# Fitting a minibinder to a helical surface of adenylate kinase

The binding site on this bacterial adenylate kinase mixes aromatic and aliphatic side chains with positively charged arginine and lysine. The chemical problem is to cover an uneven, greasy surface while accommodating the charges on it. Our starting point is a helical minibinder of 69 residues.

Target sequence: MKNIKRIAVIGNAGSGKSTLTRQLHNILKLPVYHLDKYYWKPGWVPVDPLEYSQLHDMLCERDEWIMDGMNLRLLLTRIDAADMIIFLDIPRYKCLWRVIKRTLMNYGKERLDSPAGCPEGFSFAFLKFLKWVWKFKKYYKPRIYNYLKIEQDFQDKMREQNDFQPKEFYVLRSQKEIDEFLKTLKS

Starting binder: MPDKEEYFEVVEEFLRKQGFSEEEIKKFIDFYREESKEAKDIEDFFLYILPMVIDAMKRVQEKQKKEAQ

Predicted complex (target, then binder):
């Protein structure tokens, strides 16, 4: 953990990625890049995939970062560049509930970022998002574990090299584990 | 499942904030609480919670439409 400069934070919606990222910033004073912020141009126009990939790779080359995001196609690049990888593997029902609870508690607030008419009701986009959160376990989680295994195997093969710099891997499955992890950083 | 009552309490507060009476809220929640007793585990329980949330949001949407007319 000494000299940690590049941290990748990954997980489902509702897993607490943004909260952890903010806490890491406050403890370690590393700059934060929320990857969704770079995916969208003004007017909800997605950035061209090649342009986004180039920007993502340029950010990964910076000396210090905390990257919060789930883009699986680019995840291997982040894992390769990172000193520490944190996967928030929170049970999907907790993730789903956290999303629902937040939506209900903020329901009808002015100028919501939701699709048109959202302050007055629910939308198909919201239902599709809930479905995505639920399906994360089947479609995204196995791929994330596979990518982590690939990098861990590479670390094992390279351990004997003179310039070897070990990466730290954390899979955190509960708020208790997250809190315990944060305590280790503060000491 | 540490506290199933939180799920119902959050929806109760949502309906209360949207102007439903305590009698309407009790009737709504009692229906879904009773239905959810059939759940076998936490994931099965969500087969009852998600429909409850959707129903609540629909009722709020309908109430808002009537009040806007």
């Amino acid at each position: 953990m000494k000299n940690i400069k590049r941290i990748a934070v990954i997980g489902n919606a509702g897993s607490g990625k943004s909260t952890l990222t903010r806490q890491l910033h406050n403890i370690l004073k590393l700059p934060v890049y929320h990857l969704d912020k770079y995916y969208w141009k003004p007017g909800w126009v997605p950035v061209d995939p090649l342009e986004y990939s180039q920007l993502h790779d340029m950010l990964c080359e910076r000396d210090e970062w905390i990257m919060d995001g789930m883009n699986l196609r680019l995840l291997l690049t982040r894992i390769d560049a990172a000193d520490m990888i944190i996967f928030l593997d929170i049970p999907r029902y907790k993730c789903l509930w956290r999303v629902i609870k937040r939506t209900l508690m903020n329901y009808g607030k002015e100028r919501l970022d939701s699709p048109a008419g959202c302050p007055e009701g629910f939308s198909f986009a919201f239902l599709k998002f809930l479905k995505w959160v639920w399906k994360f376990k089947k479609y995204y989680k196995p791929r994330i574990y596979n990518y982590l295994k690939i990098e861990q195997d590479f670390q094992d093969k390279m351990r004997e090299q003179n310039d070897f710099q070990p990466k730290e891997f954390y899979v955190l499955r509960s708020q208790k584990e997250i809190d315990e992890f944060l305590k280790t950083l503060k000491s | 499942m540490p506290d199933k009552e939180e799920y119902f309490e959050v929806v109760e507060e949502f309906l209360r904030k949207q102007g439903f009476s305590e009698e309407e809220i009790k009737k709504f929640i009692d229906f879904y609480r009773e239905e959810s007793k059939e759940a076998k585990d936490i994931e099965d329980f969500f087969l009852y919670i998600l429909p409850m949330v959707i129903d609540a949001m629909k009722r709020v949407q309908e109430k808002q439409k009537k009040e806007a007319q």

All structures and binding outcomes here are predicted, not measured. Residues numbered 92 and above belong to the target, and lower numbers to the binder, which makes contact through helices 1 and 3. Each step is compared with the parent sequence, the best design so far. Mutations arrive in groups, so explanations for individual residues are inferences.

## Step 1: F14Y/F46L/I54E/Q64E

In helix 1, F14 rests against L104 and Y107. In helix 3, F46 covers Y93, L96 and W97, I54 meets F122 and L127, and Q64 grazes Y107. F14Y/F46L/I54E/Q64E makes predicted binding much weaker.

Y14 keeps its partners, L46 shifts to Y93 and W134, and E54 only brushes L127. E64 gains a hydrogen bond to Y107 and a salt bridge to R111, but these probably cannot repay the cost of putting a charge at nonpolar position 54.

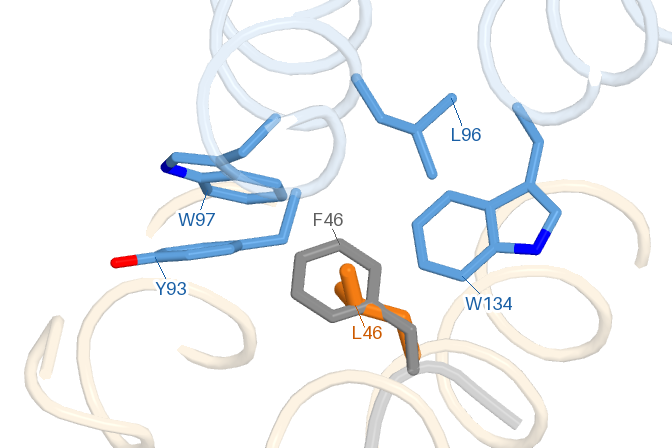
F46L beside target Y93, L96, W97 and W134, with the old side chain gray, the new one orange and target residues blue. Throughout, dashed lines are the polar contacts of just the one model drawn; some don't hold up in repeat predictions, and the text doesn't count them.

## Step 2: Y7H/V11F/V53G

Y7 lies against W97, V11 skims L104, and V53 contacts I100. Y7H/V11F/V53G is expected to lower affinity sharply.

The model cannot place this variant reliably. Histidine offers W97 a smaller, more polar ring, while glycine removes a side chain and may loosen helix 3.

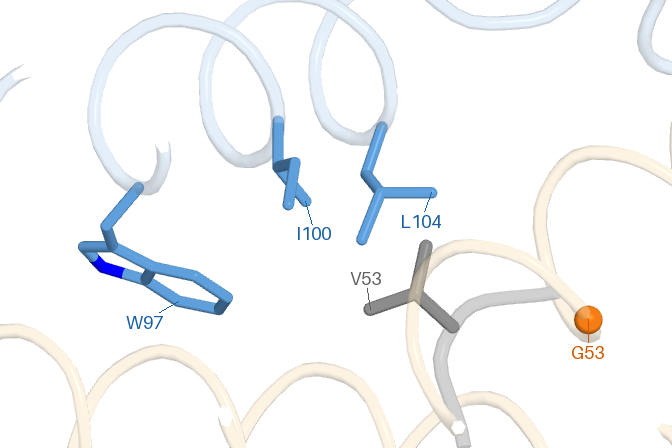
V53G, overlaid on the parent pose, near target W97, I100 and L104.

## Step 3: K27E/E38K/F46V/Q64K

K27 and E38, in helix 2, have no lasting target contact. F46 spans Y93, L96 and W97, and Q64 lightly touches Y107. With K27E/E38K/F46V/Q64K, predicted target engagement improves, and this variant becomes the parent sequence.

V46 keeps Y93 and L96, and E43 now packs against Y93, although both 46 and 49 lose W97. The other mutations add no contacts. A compact valine may let the helix sit more comfortably, but the charge changes could also contribute.

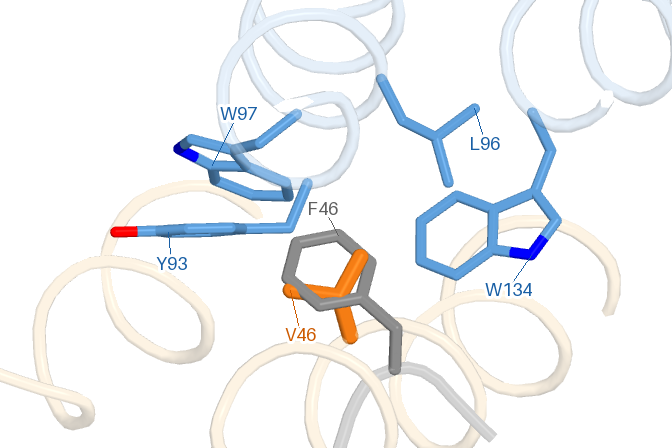
F46V among target Y93, L96, W97 and W134.

## Step 4: F14L/M57Y/Q61L

F14 touches L104 and Y107, M57 reaches L104, Y107, G121, F122 and F126, and Q61 lies on F122. If F14L/M57Y/Q61L were made, binding would probably be severely compromised.

L14 loses L104, Y57 retains only Y107 and F122, and L61 leaves F122. Thinner packing around the target's loop residues may be responsible, despite new contacts from V10 and Q18.

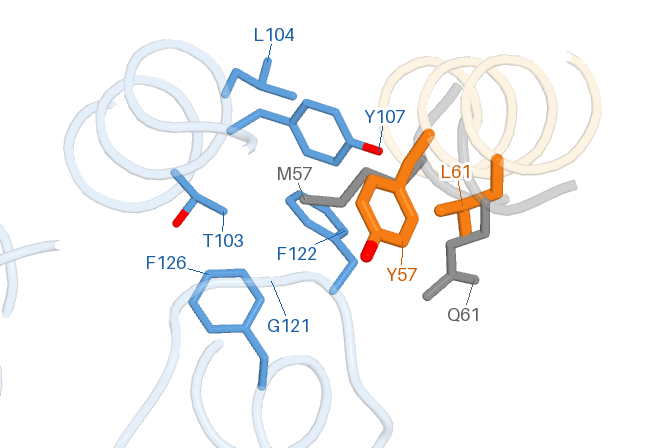
M57Y and Q61L near target L104, Y107, F122 and F126.

## Step 5: Y7H/I42L/E43Q

Y7 contacts W97 and I42 contacts Y93. E43 lies against R92, Y93 and W134, forming a salt bridge with R92. Our model suggests that Y7H/I42L/E43Q greatly hinders recognition.

No dependable pose emerges. Glutamine cannot supply the negative charge that complements R92, and Y7H, shared with step 2, is again a suspect.

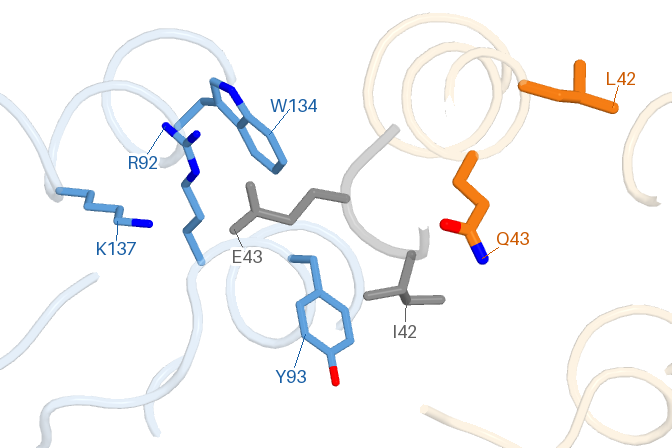
E43Q and I42L, overlaid on the parent pose, near target R92, Y93, W134 and K137.

## Step 6: E9R/F31Y/M57F/K58L

E9 and F31 make no steady target contact, M57 occupies the patch around Y107 and F122, and K58 leans on F122. E9R/F31Y/M57F/K58L leaves predicted binding about the same, so the parent sequence stays.

F57 holds L104, Y107 and F122, while L58 scarcely reaches F122. V10 gains L104 and I49 regains W97. Phenylalanine appears to be an acceptable nonpolar substitute for methionine here.

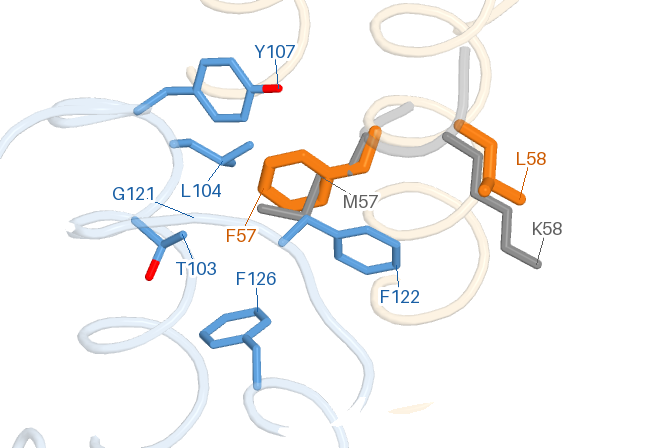
M57F and K58L beside target L104, Y107, F122 and F126.

## Step 7: E6H/V11I/V46W/K58Y

E6 forms a salt bridge with K101, V11 brushes L104, V46 meets Y93 and L96, and K58 touches F122. E6H/V11I/V46W/K58Y is expected to reduce affinity substantially.

H6 turns to W97, I11 changes little, and Y58 disengages. W46 reaches L96, W97 and I100, but E43 loses packing against R92 and Y93, and L47 loses W134. The bulky indole plausibly displaces its neighbors.

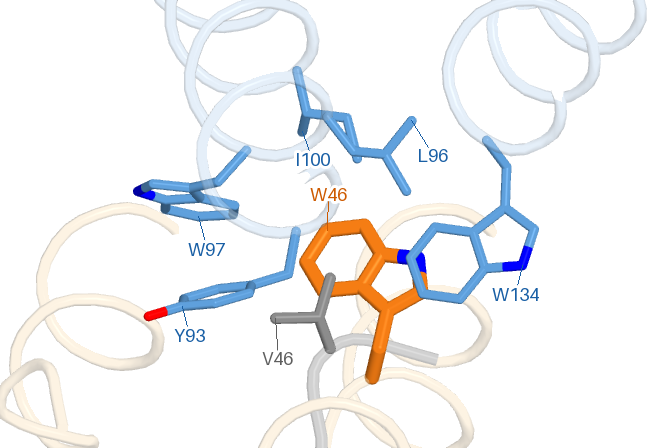
V46W among target Y93, L96, W97, I100 and W134.

## Step 8: P51G/M57F/K58L

P51 sits within helix 3 without a steady target contact, while M57 and K58 both touch F122. P51G/M57F/K58L improves predicted engagement and is carried forward as the parent sequence.

F57 packs against Y107 and F122, and neither G51 nor L58 engages the target. Elsewhere, Q18 gains Y107, I49 gains W97 and L50 gains I100, while V60 loses Y107. Since M57F/K58L was part of a neutral set in step 6, removing proline may be what helps, perhaps by relieving a kink. That comparison is imperfect because step 6 also carried E9R/F31Y.

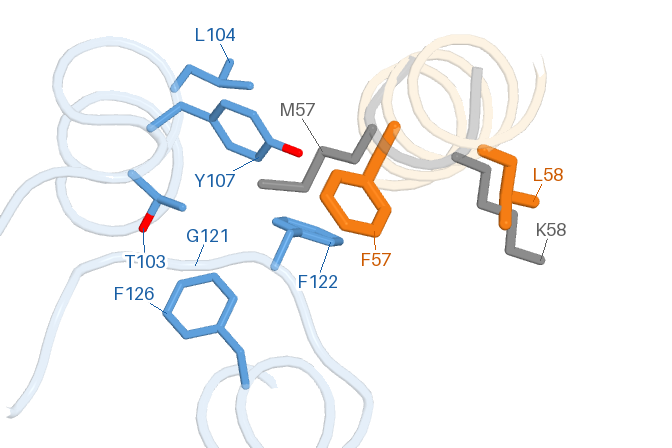
M57F and K58L near target L104, Y107, G121 and F122.

## Step 9: E6Y/E35L/F57M/K64Q

E6 pairs with K101, E35 has no stable partner on the target, F57 contacts Y107 and F122, and K64 hydrogen-bonds to Y107. If E6Y/E35L/F57M/K64Q were made, binding would probably be largely untouched. The parent sequence is kept.

Y6 packs on W97 and hydrogen-bonds to K101, possibly compensating for the salt bridge. M57 keeps both partners, again suggesting that either residue serves, while Q64 only grazes Y107.

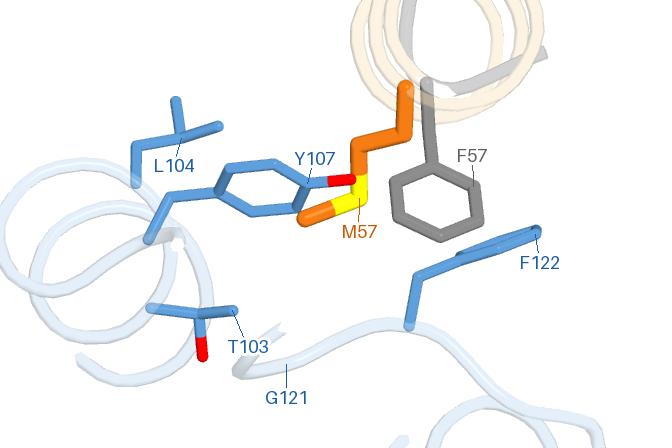
F57M beside target L104, Y107 and F122.

## Step 10: F14M/I42E/L47I/I49F

F14 covers L104 and Y107, while I42, L47 and I49 touch Y93, W134 and W97, respectively. Our model suggests that F14M/I42E/L47I/I49F strongly impairs recognition.

All four positions keep their partners, and F49 adds I100, although I54 loses L127. The contacts alone do not explain so large a decline.

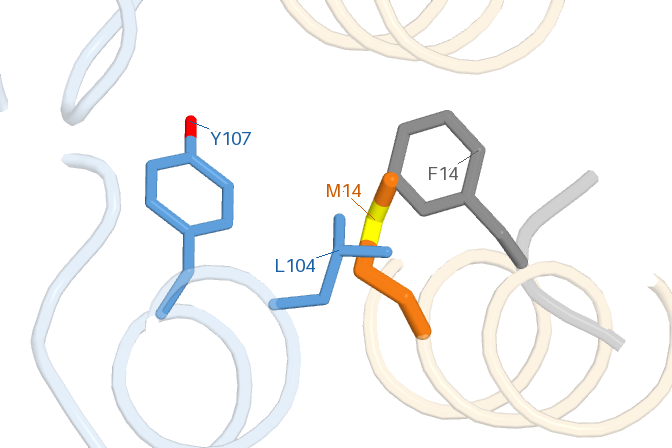
F14M beside target L104 and Y107.

## Step 11: L47W/I49E/I54V

L47 meets W134, I49 meets W97, and I54 bridges F122 and L127. L47W/I49E/I54V makes computed binding far weaker.

The pose shifts. W47 retains W134, but E49 disengages, V54 loses L127, and L50 leaves I100. Glutamate probably suits the nonpolar face of W97 poorly, and valine may be too short to span both partners.

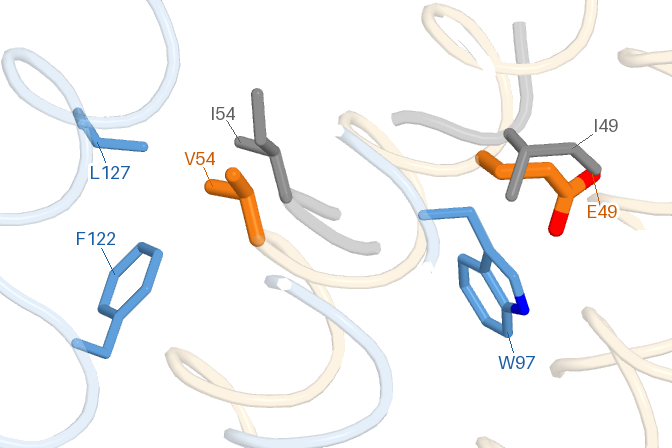
I54V and I49E with target W97, F122 and L127.

## Step 12: E6S/Y7F/L50I

E6 pairs with K101, Y7 lies on W97, and L50 contacts I100. E6S/Y7F/L50I is expected to lower affinity markedly.

S6 loses contact, F7 keeps W97, and I50 moves to L96. Serine seems too short to reach K101, and isoleucine's different branching may disturb the central packing.

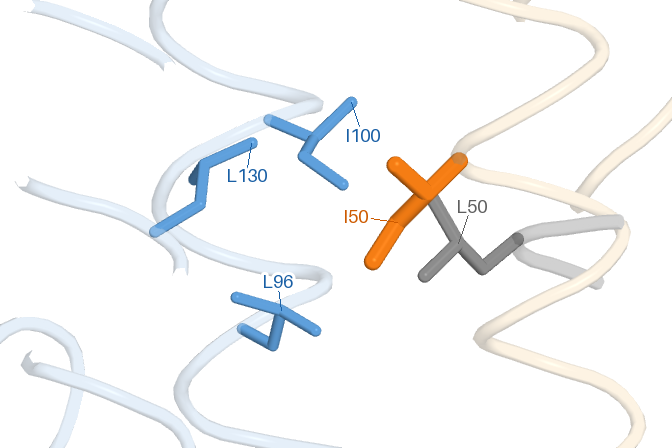
L50I near target L96, I100 and L130.

## Step 13: E43R/F57I/K64Q

E43 now forms salt bridges with both R92 and K137, F57 covers Y107 and F122, and K64 bonds to Y107. With E43R/F57I/K64Q, predicted engagement falls steeply.

R43 puts a positive charge close to R92, and I57 abandons both aromatic partners for L104. Repulsion and lost packing are likelier causes than K64Q, which was tolerated in step 9.

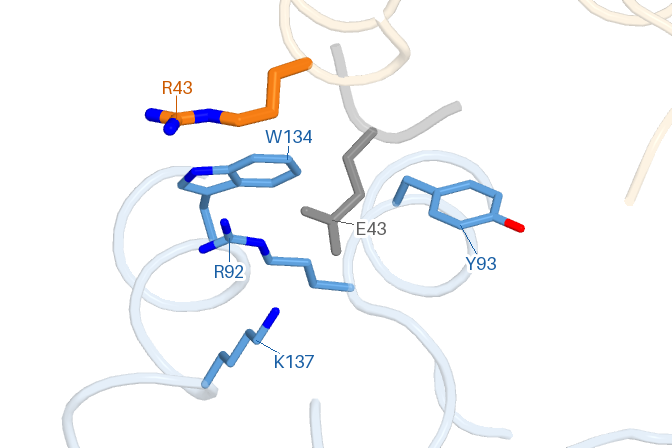
E43R among target R92, Y93, W134 and K137.

## Step 14: M1I/Y7T/V10Y/L47S

M1 brushes Y93, Y7 contacts W97, V10 nestles among W97, K101 and L104, and L47 meets W134. If M1I/Y7T/V10Y/L47S were made, binding would probably suffer badly.

The binder's placement becomes uncertain. Small polar residues likely cover the two tryptophans poorly, and tyrosine may crowd position 10.

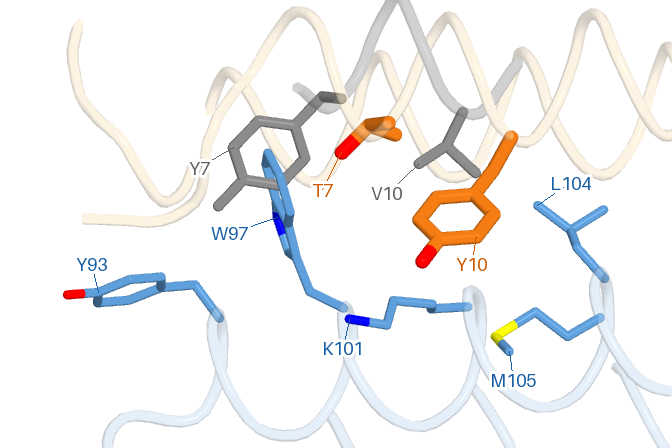
V10Y and Y7T near target W97, K101 and L104.

## Step 15: Y7L/L47H/F57Q

Y7 and L47 rest on W97 and W134, respectively, and F57 on Y107 and F122. Our model suggests that Y7L/L47H/F57Q severely hinders recognition.

The predicted pose is again unreliable. Losing the ring at 7 and adding polarity at 47 and 57 could weaken separate parts of the interface together.

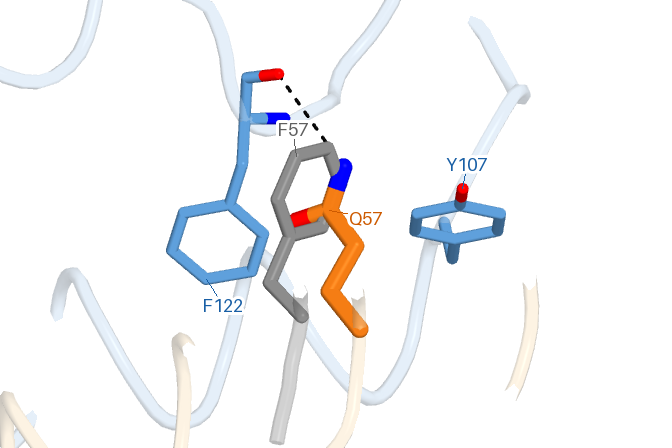
F57Q with target Y107 and F122.

## Step 16: Y7D/L47D/I49Y/F57Y

Y7 and I49 share W97, L47 touches W134, and F57 contacts Y107 and F122. Y7D/L47D/I49Y/F57Y makes predicted binding much weaker.

The model settles on no convincing arrangement. Aspartate is costly to strip of water, making it a plausible liability against either tryptophan.

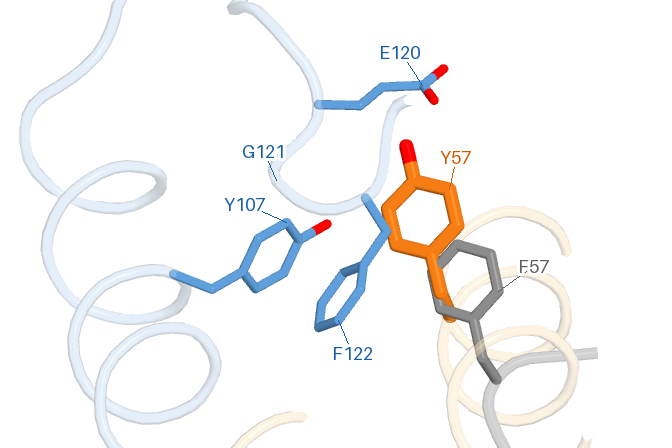
F57Y near target Y107, E120, G121 and F122.

## Step 17: E43Q/I49T/F57Y

E43 pairs with R92 and K137, I49 touches W97, and F57 meets Y107 and F122. E43Q/I49T/F57Y is expected to reduce affinity greatly.

Q43 retains only W134, T49 loses contact, and L50 and I54 release I100 and L127. Y57 keeps both partners, so the missing salt bridges and eroded nonpolar packing offer the readier explanation.

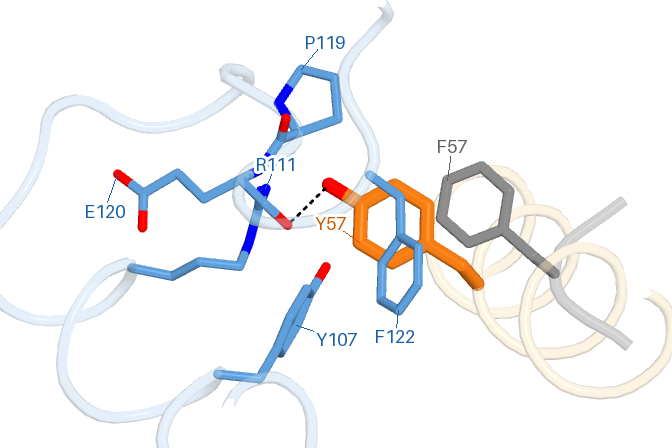
F57Y beside target Y107, R111 and F122.

## Step 18: V11F/I42W/E43R

V11 skims L104, I42 rests on Y93, and E43 sits between R92 and K137. With V11F/I42W/E43R, predicted engagement is much reduced.

F11 gains packing against W97 and L104, but W42 disengages and R43 again approaches R92. Charge repulsion probably contributes, as does the rearranged packing along helix 3.

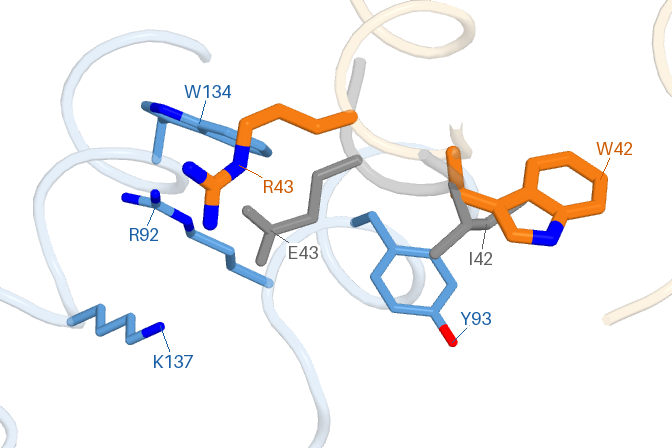
E43R and I42W near target R92, Y93, W134 and K137.

## The resulting design

The best design comes from step 8 and carries K27E/E38K/F46V/P51G/M57F/K58L/Q64K. It is predicted to bind far better than the starting binder, with a confidently modelled interface.

Final binder: MPDKEEYFEVVEEFLRKQGFSEEEIKEFIDFYREESKKAKDIEDFVLYILGMVIDAFLRVQEKKKKEAQ

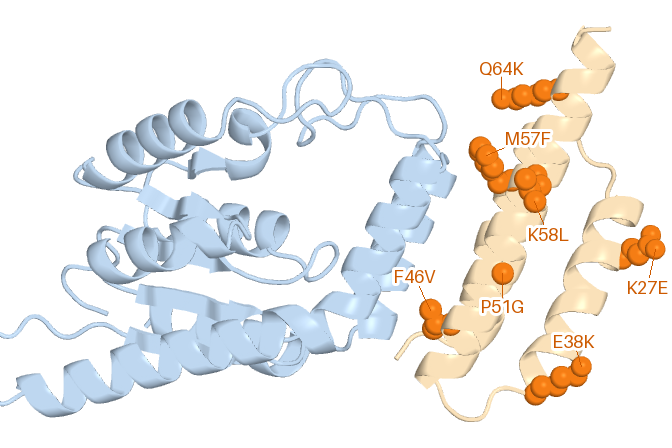
The final complex, with the target pale blue, the binder pale orange and side chains that differ from the start as orange spheres.

## What this target asks of a binder

The predictions favor a continuous nonpolar surface with well-placed polar partners at its edges. On helix 1, they favor Y7 against W97, a compact V10, and F14 across L104 and Y107. Position 6 does best with a side chain that reaches K101, as glutamate and tyrosine do.

On helix 3, they favor an acidic E43 facing R92 and K137, then aliphatic residues of moderate size: I42 and V46 at Y93, L47 at W134, I49 at W97, L50 and V53 at I100, and I54 across F122 and L127. Phenylalanine or methionine suits position 57, against Y107 and F122, and replacing the proline at 51 may help.

Although no mutation was tested alone, the predictions argue against a neutral or positive residue at 43, a nonaromatic one at 7, tryptophan at 42, 46 or 47, and polar or charged groups within the nonpolar strip.